# Side-chain swaps in a nanobody modelled against a Clostridium phage XkdN-like protein

## The starting design

The starting design was a 114-residue nanobody (VHH) modelled against a phage XkdN-like protein from Clostridium, or possibly one domain of it. All structures and outcomes came from computation rather than experiment.

Target: MAIKIEDLLKNKGILDEKISEKTKELTIKSLKENGIGDGKIIIKSLDMDTIQSAIREAKGDMYKSSIIACYKGIIEPNLKDKKLHEGYGCKTNPHGIVNHFLDPSEVKAVSDEISALSGVGRDASEVIEEIKK

Starting nanobody: QVQLQESGGGLVQAGGSLRLSCAASGSITSNNVVGWYRQAPGKQREFVAISYSKGTYYAGSVKGRFTISRDNAKNTVYLQMNSLEPEDTAVYYCNVARGLTGYWGQGTQVTVSA

The predicted pose of the binder on its target:
Amino acid sequence: MAIKIEDLLKNKGILDEKISEKTKELTIKSLKENGIGDGKIIIKSLDMDTIQSAIREAKGDMYKSSIIACYKGIIEPNLKDKKLHEGYGCKTNPHGIVNHFLDPSEVKAVSDEISALSGVGRDASEVIEEIKK
Amino acid sequence: QVQLQESGGGLVQAGGSLRLSCAASGSITSNNVVGWYRQAPGKQREFVAISYSKGTYYAGSVKGRFTISRDNAKNTVYLQMNSLEPEDTAVYYCNVARGLTGYWGQGTQVTVSA
């Protein structure tokens, strides 16, 4: 039976949560092994405008896009802290803080998790059930 | 949408070599991040190697034994695996990142016998 207007109205709470910003905790093995916190970071989903801006700012360099996505998507630790930028000498390039604690494989992995949390790159079969006749 | 097809897997004895190939249906440029990952039975998929704008990067367990390369004109990514060990037994997956969207292949089985 097709969705009706009444279904949308009475399920507003569920639907608002479904489309809201998502967060997820990740454990970065190398950081855990070195005793830096428990290696844990918290990431959030990014809206499409933020994702497209990261791609444009990177000028087609997909690794740089991943750096920017990590910078914008990691909410704990707070990578926007000015004392952090000063301490690592990246005041004129704040995105550079990402390279100071994540290696290239970790940048890629965290960026992938942020993209997944944001619903980017999902195949239609992942979100639309095929109906057999 | 880009489709990826891995090939070159198989059974090999410890100490042997294999070369994996990953053919992409779409163009691959120097701006793309390409990589190899593997998943052994009962384990999570793990990083093996990537090639990106600043060069290459390898997992510690394969560094010095495995070499990622690519031929962008042929839209193909390679993984040369030397000095194979039983612990390298896994399904190997190719990944190509175009924007924040990554594409995965179906995987190719590599089995290394003692």
């Amino acid at each position: 039976m097709a969705i009706k207007i009444e279904d949308l109205l009475k399920n507003k709470g569920i639907l608002d949560e479904k489309i809201s910003e998502k967060t997820k905790e990740l454990t970065i093995k190398s950081l855990k092994e070195n005793g830096i916190g428990d290696g844990k970071i918290i990431i959030k989903s990014l809206d499409m405008d933020t994702i497209q801006s990261a791609i444009r700012e990177a000028k087609g360099d997909m690794y740089k896009s991943s750096i920017i996505a990590c910078y914008k998507g990691i909410i704990e630790p707070n990578l926007k802290d000015k004392k952090l930028h000063e301490g690592y000498g990246c005041k004129t390039n704040p995105h550079g803080i990402v390279n100071h604690f994540l290696d290239p494989s970790e940048v890629k992995a965290v960026s992938d998790e942020i993209s997944a949390l944001s619903g980017v790159g999902r195949d239609a079969s992942e979100v639309i059930e095929e109906i057999k006749k | 949408q880009v489709q990826l097809q891995e090939s070159g897997g198989g059974l090999v004895q410890a100490g042997g070599s294999l070369r994996l190939s990953c053919a992409a249906s779409g163009s691959i440029t120097s701006n793309n991040v390409v990589g190899w990952y593997r998943q052994a039975p009962g384990k999570q998929r793990e990083f093996v190697a990537i090639s990106y704008s600043k060069g290459t990067y390898y997992a510690g367990s394969v560094k010095g034994r495995f070499t990622i390369s690519r031929d962008n004109a042929k839209n193909t990514v390679y993984l040369q695996m030397n000095s194979l060990e039983p612990e390298d037994t896994a399904v190997y997956y190719c990944n190509v990142a175009r924007g924040l969207t990554g594409y995965w292949g179906q995987g190719t089985q590599v089995t290394v016998s003692a």

Numbering runs sequentially along each chain, not by an antibody scheme. In CDR1, binder N31 lay against target G60 and D61 and shared a backbone hydrogen bond with M62, while binder V33 touched target M62, Y63 and K108. CDR2 and framework residue F47 covered target D103 to S105, and CDR2 also reached D61 and Y63. In CDR3, binder N95 hydrogen-bonded to target K108, and binder L100 rested on helical target residues I51, S65 and A69.

Each mutant was built on and compared with the reference, the best design up to that point.

## Y to K at position 57

Per the model, Y to K at position 57 probably impaired recognition of the target. In CDR2, Y57 had hydrogen-bonded to target D103 and lain across D103, P104 and S105. The mutant could not be placed reliably. Lysine could in principle pair with aspartate, but it lacks the broad ring that probably suited this surface.

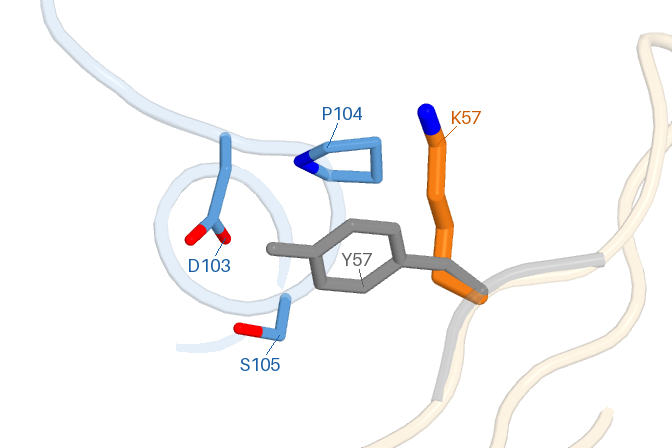
Y to K at position 57, overlaid on the reference pose near target D103, P104 and S105, with the old side chain gray, the new one orange and target residues blue. These views use one predicted model apiece and draw its polar contacts as dashes; some don't hold up in repeat predictions, and the text doesn't count them.

## G to R at position 99

In the mutant with G to R at position 99, predicted recognition was poorer. This CDR3 glycine had only grazed target I55 and M62, and no dependable pose emerged with arginine. A long, charged side chain may fit badly beside these nonpolar residues, or the loop may need glycine's flexibility.

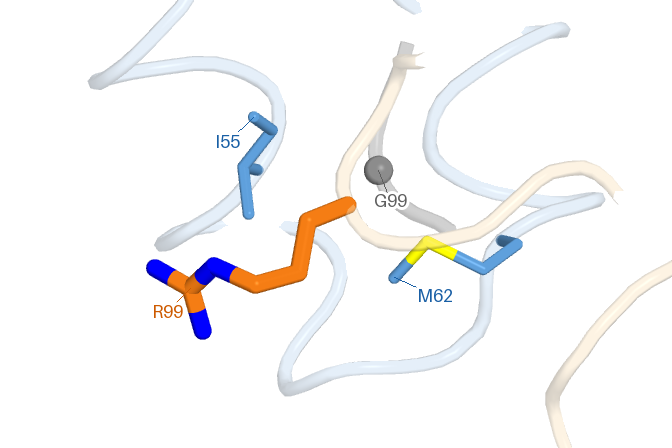
G to R at position 99, overlaid on the reference pose near target I55 and M62.

## S to Y at position 53

For S to Y at position 53, the computed binding call was weaker than the reference. S53 in CDR2 had hydrogen-bonded to D61 in a target loop. The mutant's placement was uncertain, possibly because the ring was too bulky there.

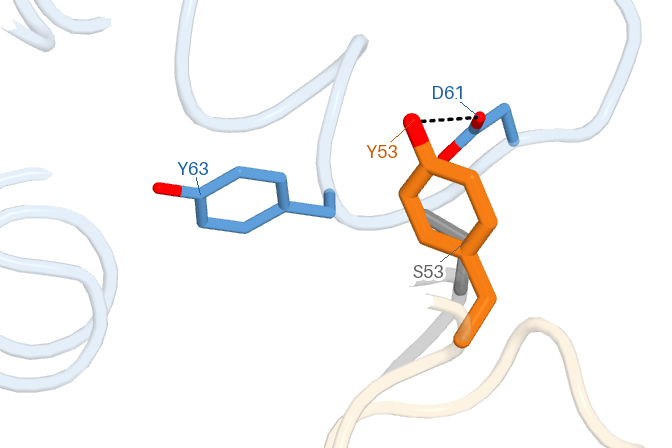
S to Y at position 53, with target D61 and Y63.

## I to V at position 50, N to T at 95 and L to P at 100

Together, I to V at position 50, N to T at 95 and L to P at 100 reduced predicted binding. The swaps altered the residues that met target P104, K108 and the I51 patch, respectively. Both V and T are shorter than what they replaced, and proline constrains the backbone. No convincing complex formed in the model, and no single swap could be blamed.

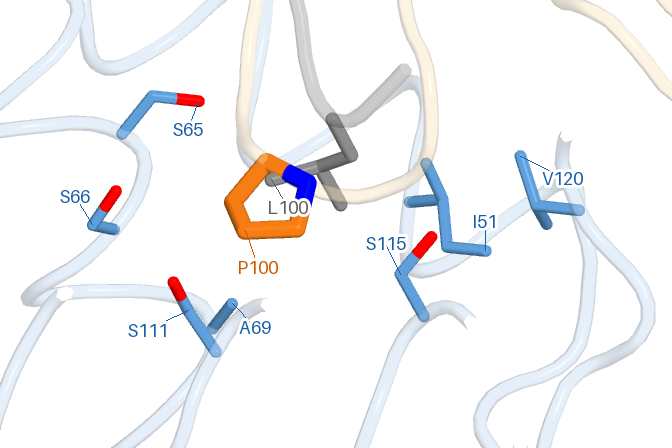
L to P at position 100, with target residues including I51, S65, A69 and S115.

## Y to I at position 52

The model indicated that Y to I at position 52 probably impaired recognition. The CDR2 tyrosine had rested against target Y63 and P104, both good partners for an aromatic ring. Isoleucine is nonpolar but has no flat face, which may explain why the mutant found no settled position.

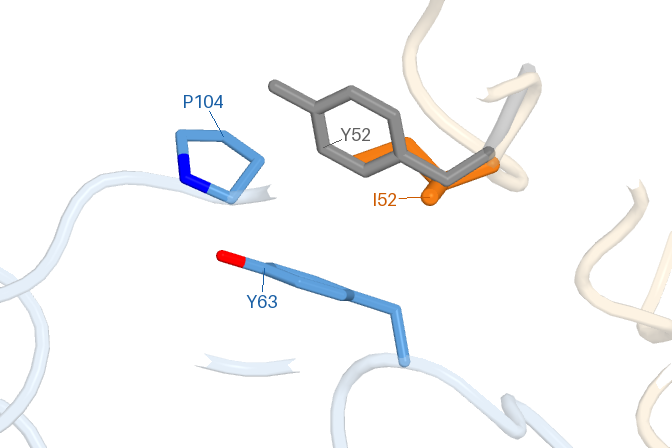
Y to I at position 52, with target Y63 and P104.

## S to G at position 53

With S to G at position 53, modelled recognition was poorer and the pose was unreliable. Glycine removes the side chain that met target D61 and also loosens the backbone, and either effect could have mattered.

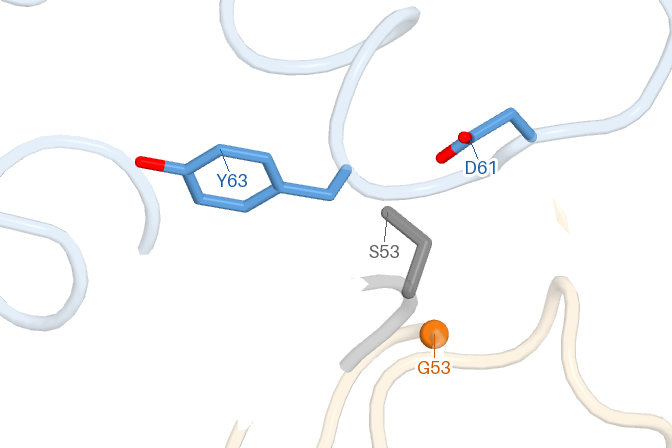
S to G at position 53, overlaid on the reference pose near target D61 and Y63.

## N to E at position 32, Y to N at 52 and L to F at 100

The computed call for N to E at position 32, Y to N at 52 and L to F at 100 was weaker binding. N32 in CDR1 had only brushed target M62, whereas Y52 and L100 had made substantial contacts. Loss of the Y52 ring was a plausible cause, but without a trustworthy pose the swaps could not be judged separately.

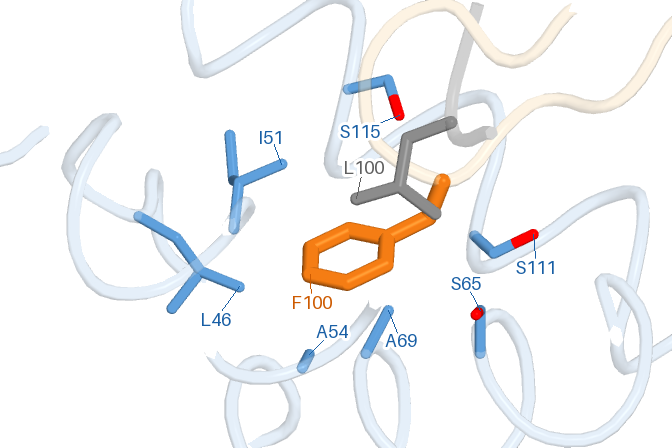
L to F at position 100, with target residues including I51, S65, A69 and S115.

## Y to G at position 52, S to R at 53 and R to D at 98

Combining Y to G at position 52, S to R at 53 and R to D at 98 lowered predicted binding. The mutant lost the ring facing target Y63 and P104, gained bulk beside target D61, and reversed a CDR3 charge at the edge of target M62. Its placement was unresolved, as was each swap's share.

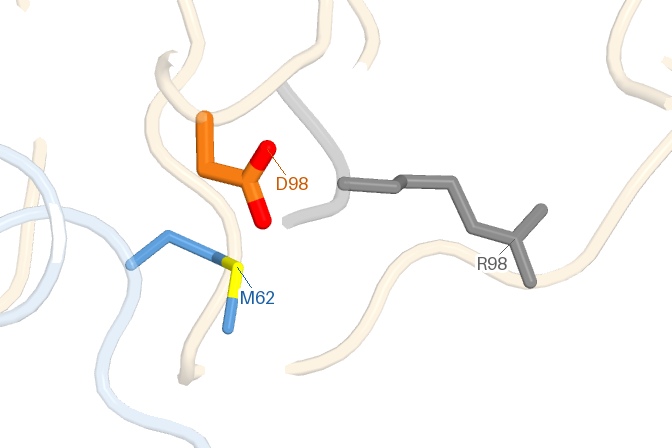
R to D at position 98, overlaid on the reference pose near target M62.

## N to H at position 31, I to V at 50 and Y to V at 52

According to the model, N to H at position 31, I to V at 50 and Y to V at 52 probably impaired recognition. Both valines shortened side chains that had met target P104, while histidine brought a ring to the position beside target G60 and D61. No reliable pose was available to distinguish these effects.

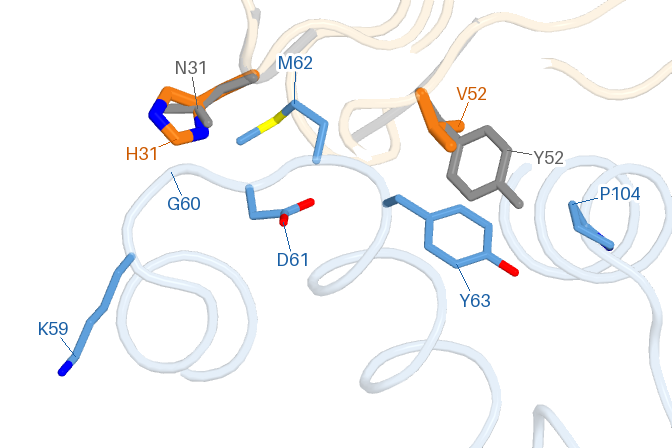
N to H at position 31 and Y to V at 52, overlaid on the reference pose near target K59 to Y63 and P104.

## N to S at position 31

With N to S at position 31, predicted recognition was poorer, and the model could not seat the mutant with certainty. Serine can make the same backbone hydrogen bond to target M62, so asparagine's fit against target G60 and D61 may have been what mattered.

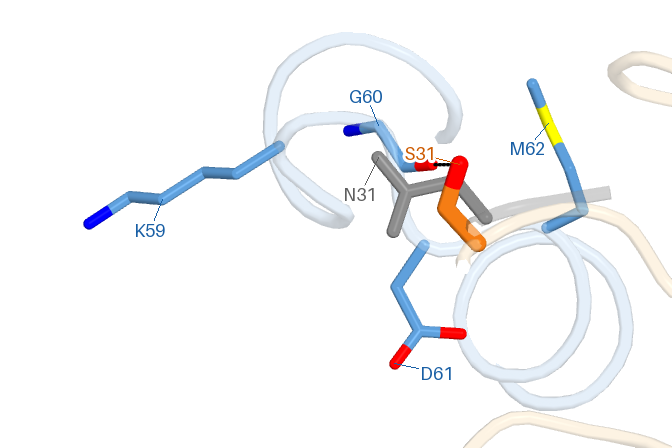
N to S at position 31, with target K59, G60, D61 and M62.

## V to I at position 33

For V to I at position 33, the computed binding call was greatly improved. Like valine, isoleucine contacted target M62, Y63 and K108, and its extra carbon may have filled the space among them more snugly. Binder L100 also gained contact with target I55 while leaving I51, S65 and A69. The contacts alone did not explain so large a gain. This mutant became the reference.

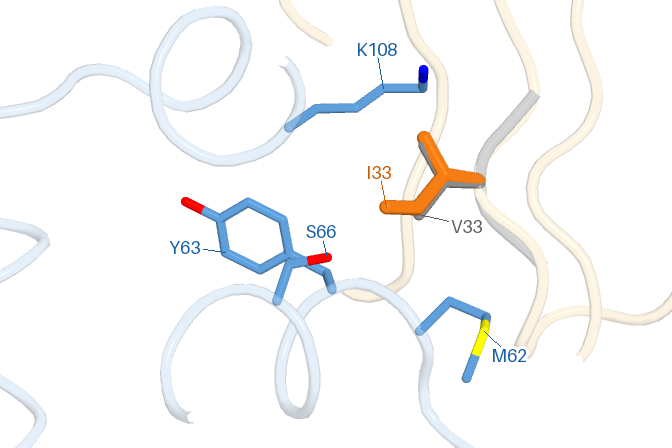
V to I at position 33, with target M62, Y63, S66 and K108.

## G to N at position 102

In this binder, G to N at position 102 boosted predicted binding. The CDR3 glycine had made no consistent contact, whereas asparagine hydrogen-bonded to target K108 and D112. An amide both accepts and donates hydrogen bonds, which probably suited these oppositely charged helix neighbors. Binder L100 also picked up target V120. The swap joined I33 in the reference.

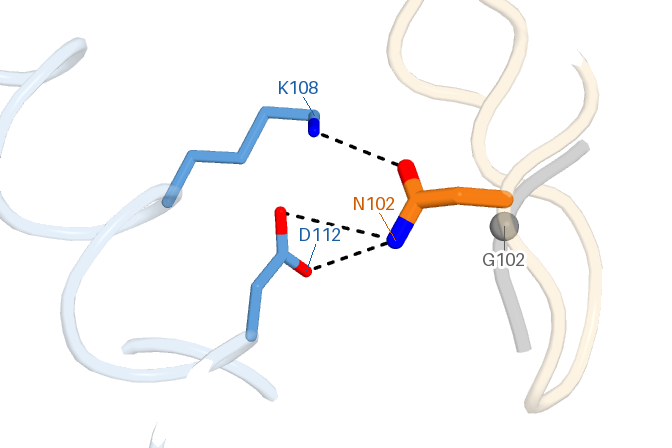
G to N at position 102, with target K108 and D112.

## S to P at position 53

Per the model, S to P at position 53 probably left recognition intact. Proline gave up the hydrogen bond to target D61 but still lay against that residue, so the bond appeared dispensable in this background. Given the earlier tyrosine and glycine results, a compact side chain may have mattered more. The reference kept serine.

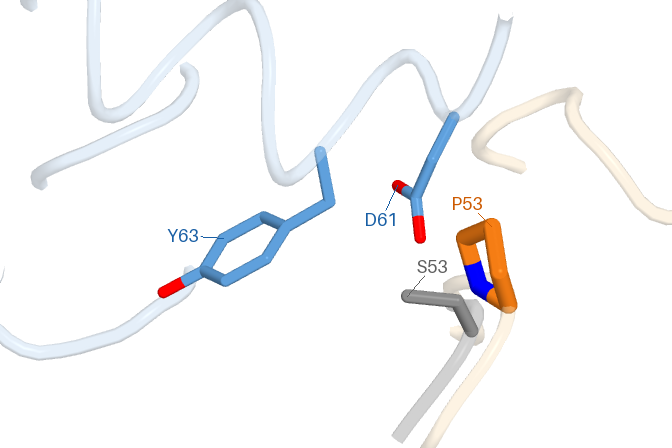
S to P at position 53, with target D61 and Y63.

## I to V at position 50

With I to V at position 50 alone, predicted recognition was much poorer. Isoleucine in CDR2 had pressed against target P104, which the shorter valine scarcely reached. This nonpolar contact seemed to depend on a single carbon, and the swap may also have hurt the earlier combinations containing it. I50 was retained.

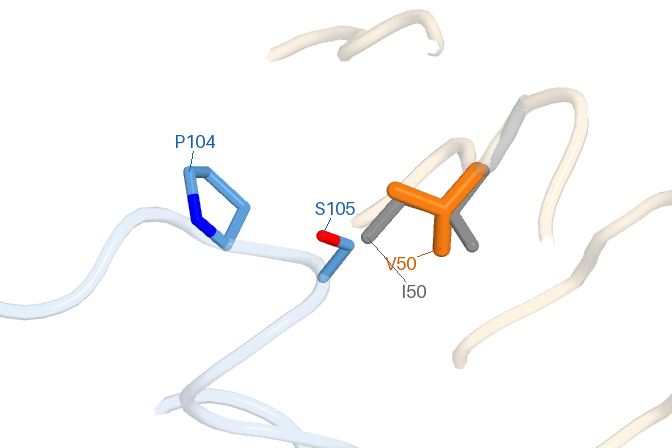
I to V at position 50, with target P104 and S105.

## Y to L at position 52

The computed call for Y to L at position 52 was weaker binding. Leucine kept the contact with target Y63 but lost P104, suggesting that the ring was needed to span both. A new hydrogen bond from binder Q44 to target K29 evidently did not compensate, and Y52 stayed.

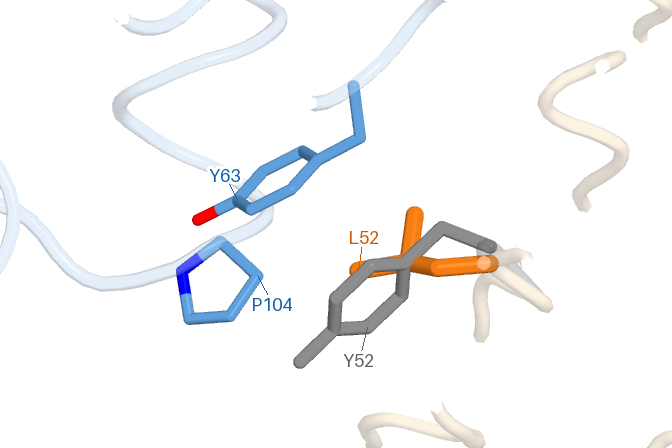
Y to L at position 52, with target Y63 and P104.

## N to D at position 32, A to D at 97 and L to F at 100

Together, N to D at position 32, A to D at 97 and L to F at 100 raised predicted binding. Position 32 still only brushed target M62. In CDR3, A97 had skimmed target M62 and K108, whereas D97 formed a salt bridge with K108, although it sat near the like-charged target D112 and binder N95 lost its hydrogen bond to K108.

L100 had touched target I55 and V120, while the larger F100 spread over I51, I55, M62, S65, S66 and A69. The salt bridge and the wider packing were both plausible contributors, but neither was isolated. F100 had also appeared in a weaker mutant that lacked Y52, so it did not guarantee a gain. All three swaps were kept.

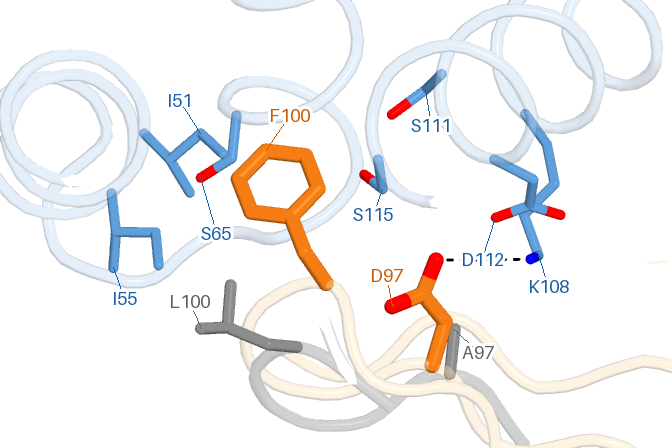
L to F at position 100 and A to D at 97, with target residues including I51, I55, S65, K108 and D112.

## The final design

The best design carried D32, I33, D97, F100 and N102. Its predicted binding was far better than that of the start, and its interface was modelled with confidence.

Final nanobody: QVQLQESGGGLVQAGGSLRLSCAASGSITSNDIVGWYRQAPGKQREFVAISYSKGTYYAGSVKGRFTISRDNAKNTVYLQMNSLEPEDTAVYYCNVDRGFTNYWGQGTQVTVSA

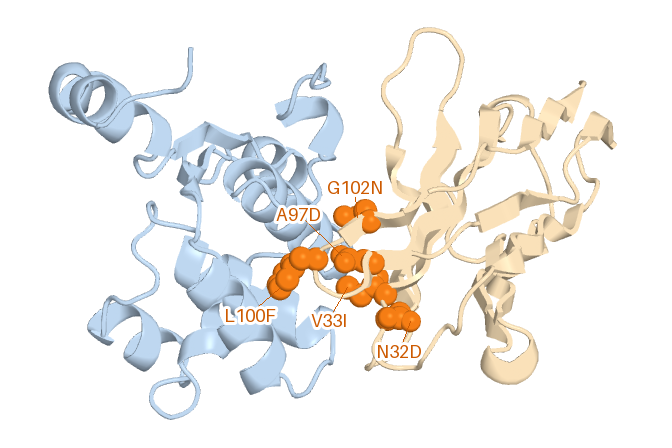
The final complex, with the target pale blue, the binder pale orange and side chains that differ from the start as orange spheres.

## What the target wants from a binder

The predictions favored close packing around target M62, Y63 and P104: isoleucine rather than valine at binder positions 33 and 50, and tyrosine at 52. They also favored Y57 across target D103 to S105, N31 beside the target's G60–D61 loop, and a compact serine or proline at 53.

In CDR3, they favored an amide at 102 bridging target K108 and D112. An acid at 97 facing K108 and an aromatic ring at 100 on the I51–I55–M62 patch were supported only as a set with D32.

The predictions argued against shortening binder positions 31 or 50, removing the rings at 52 or 57, placing arginine at 99, and using either glycine or a bulky residue at 53.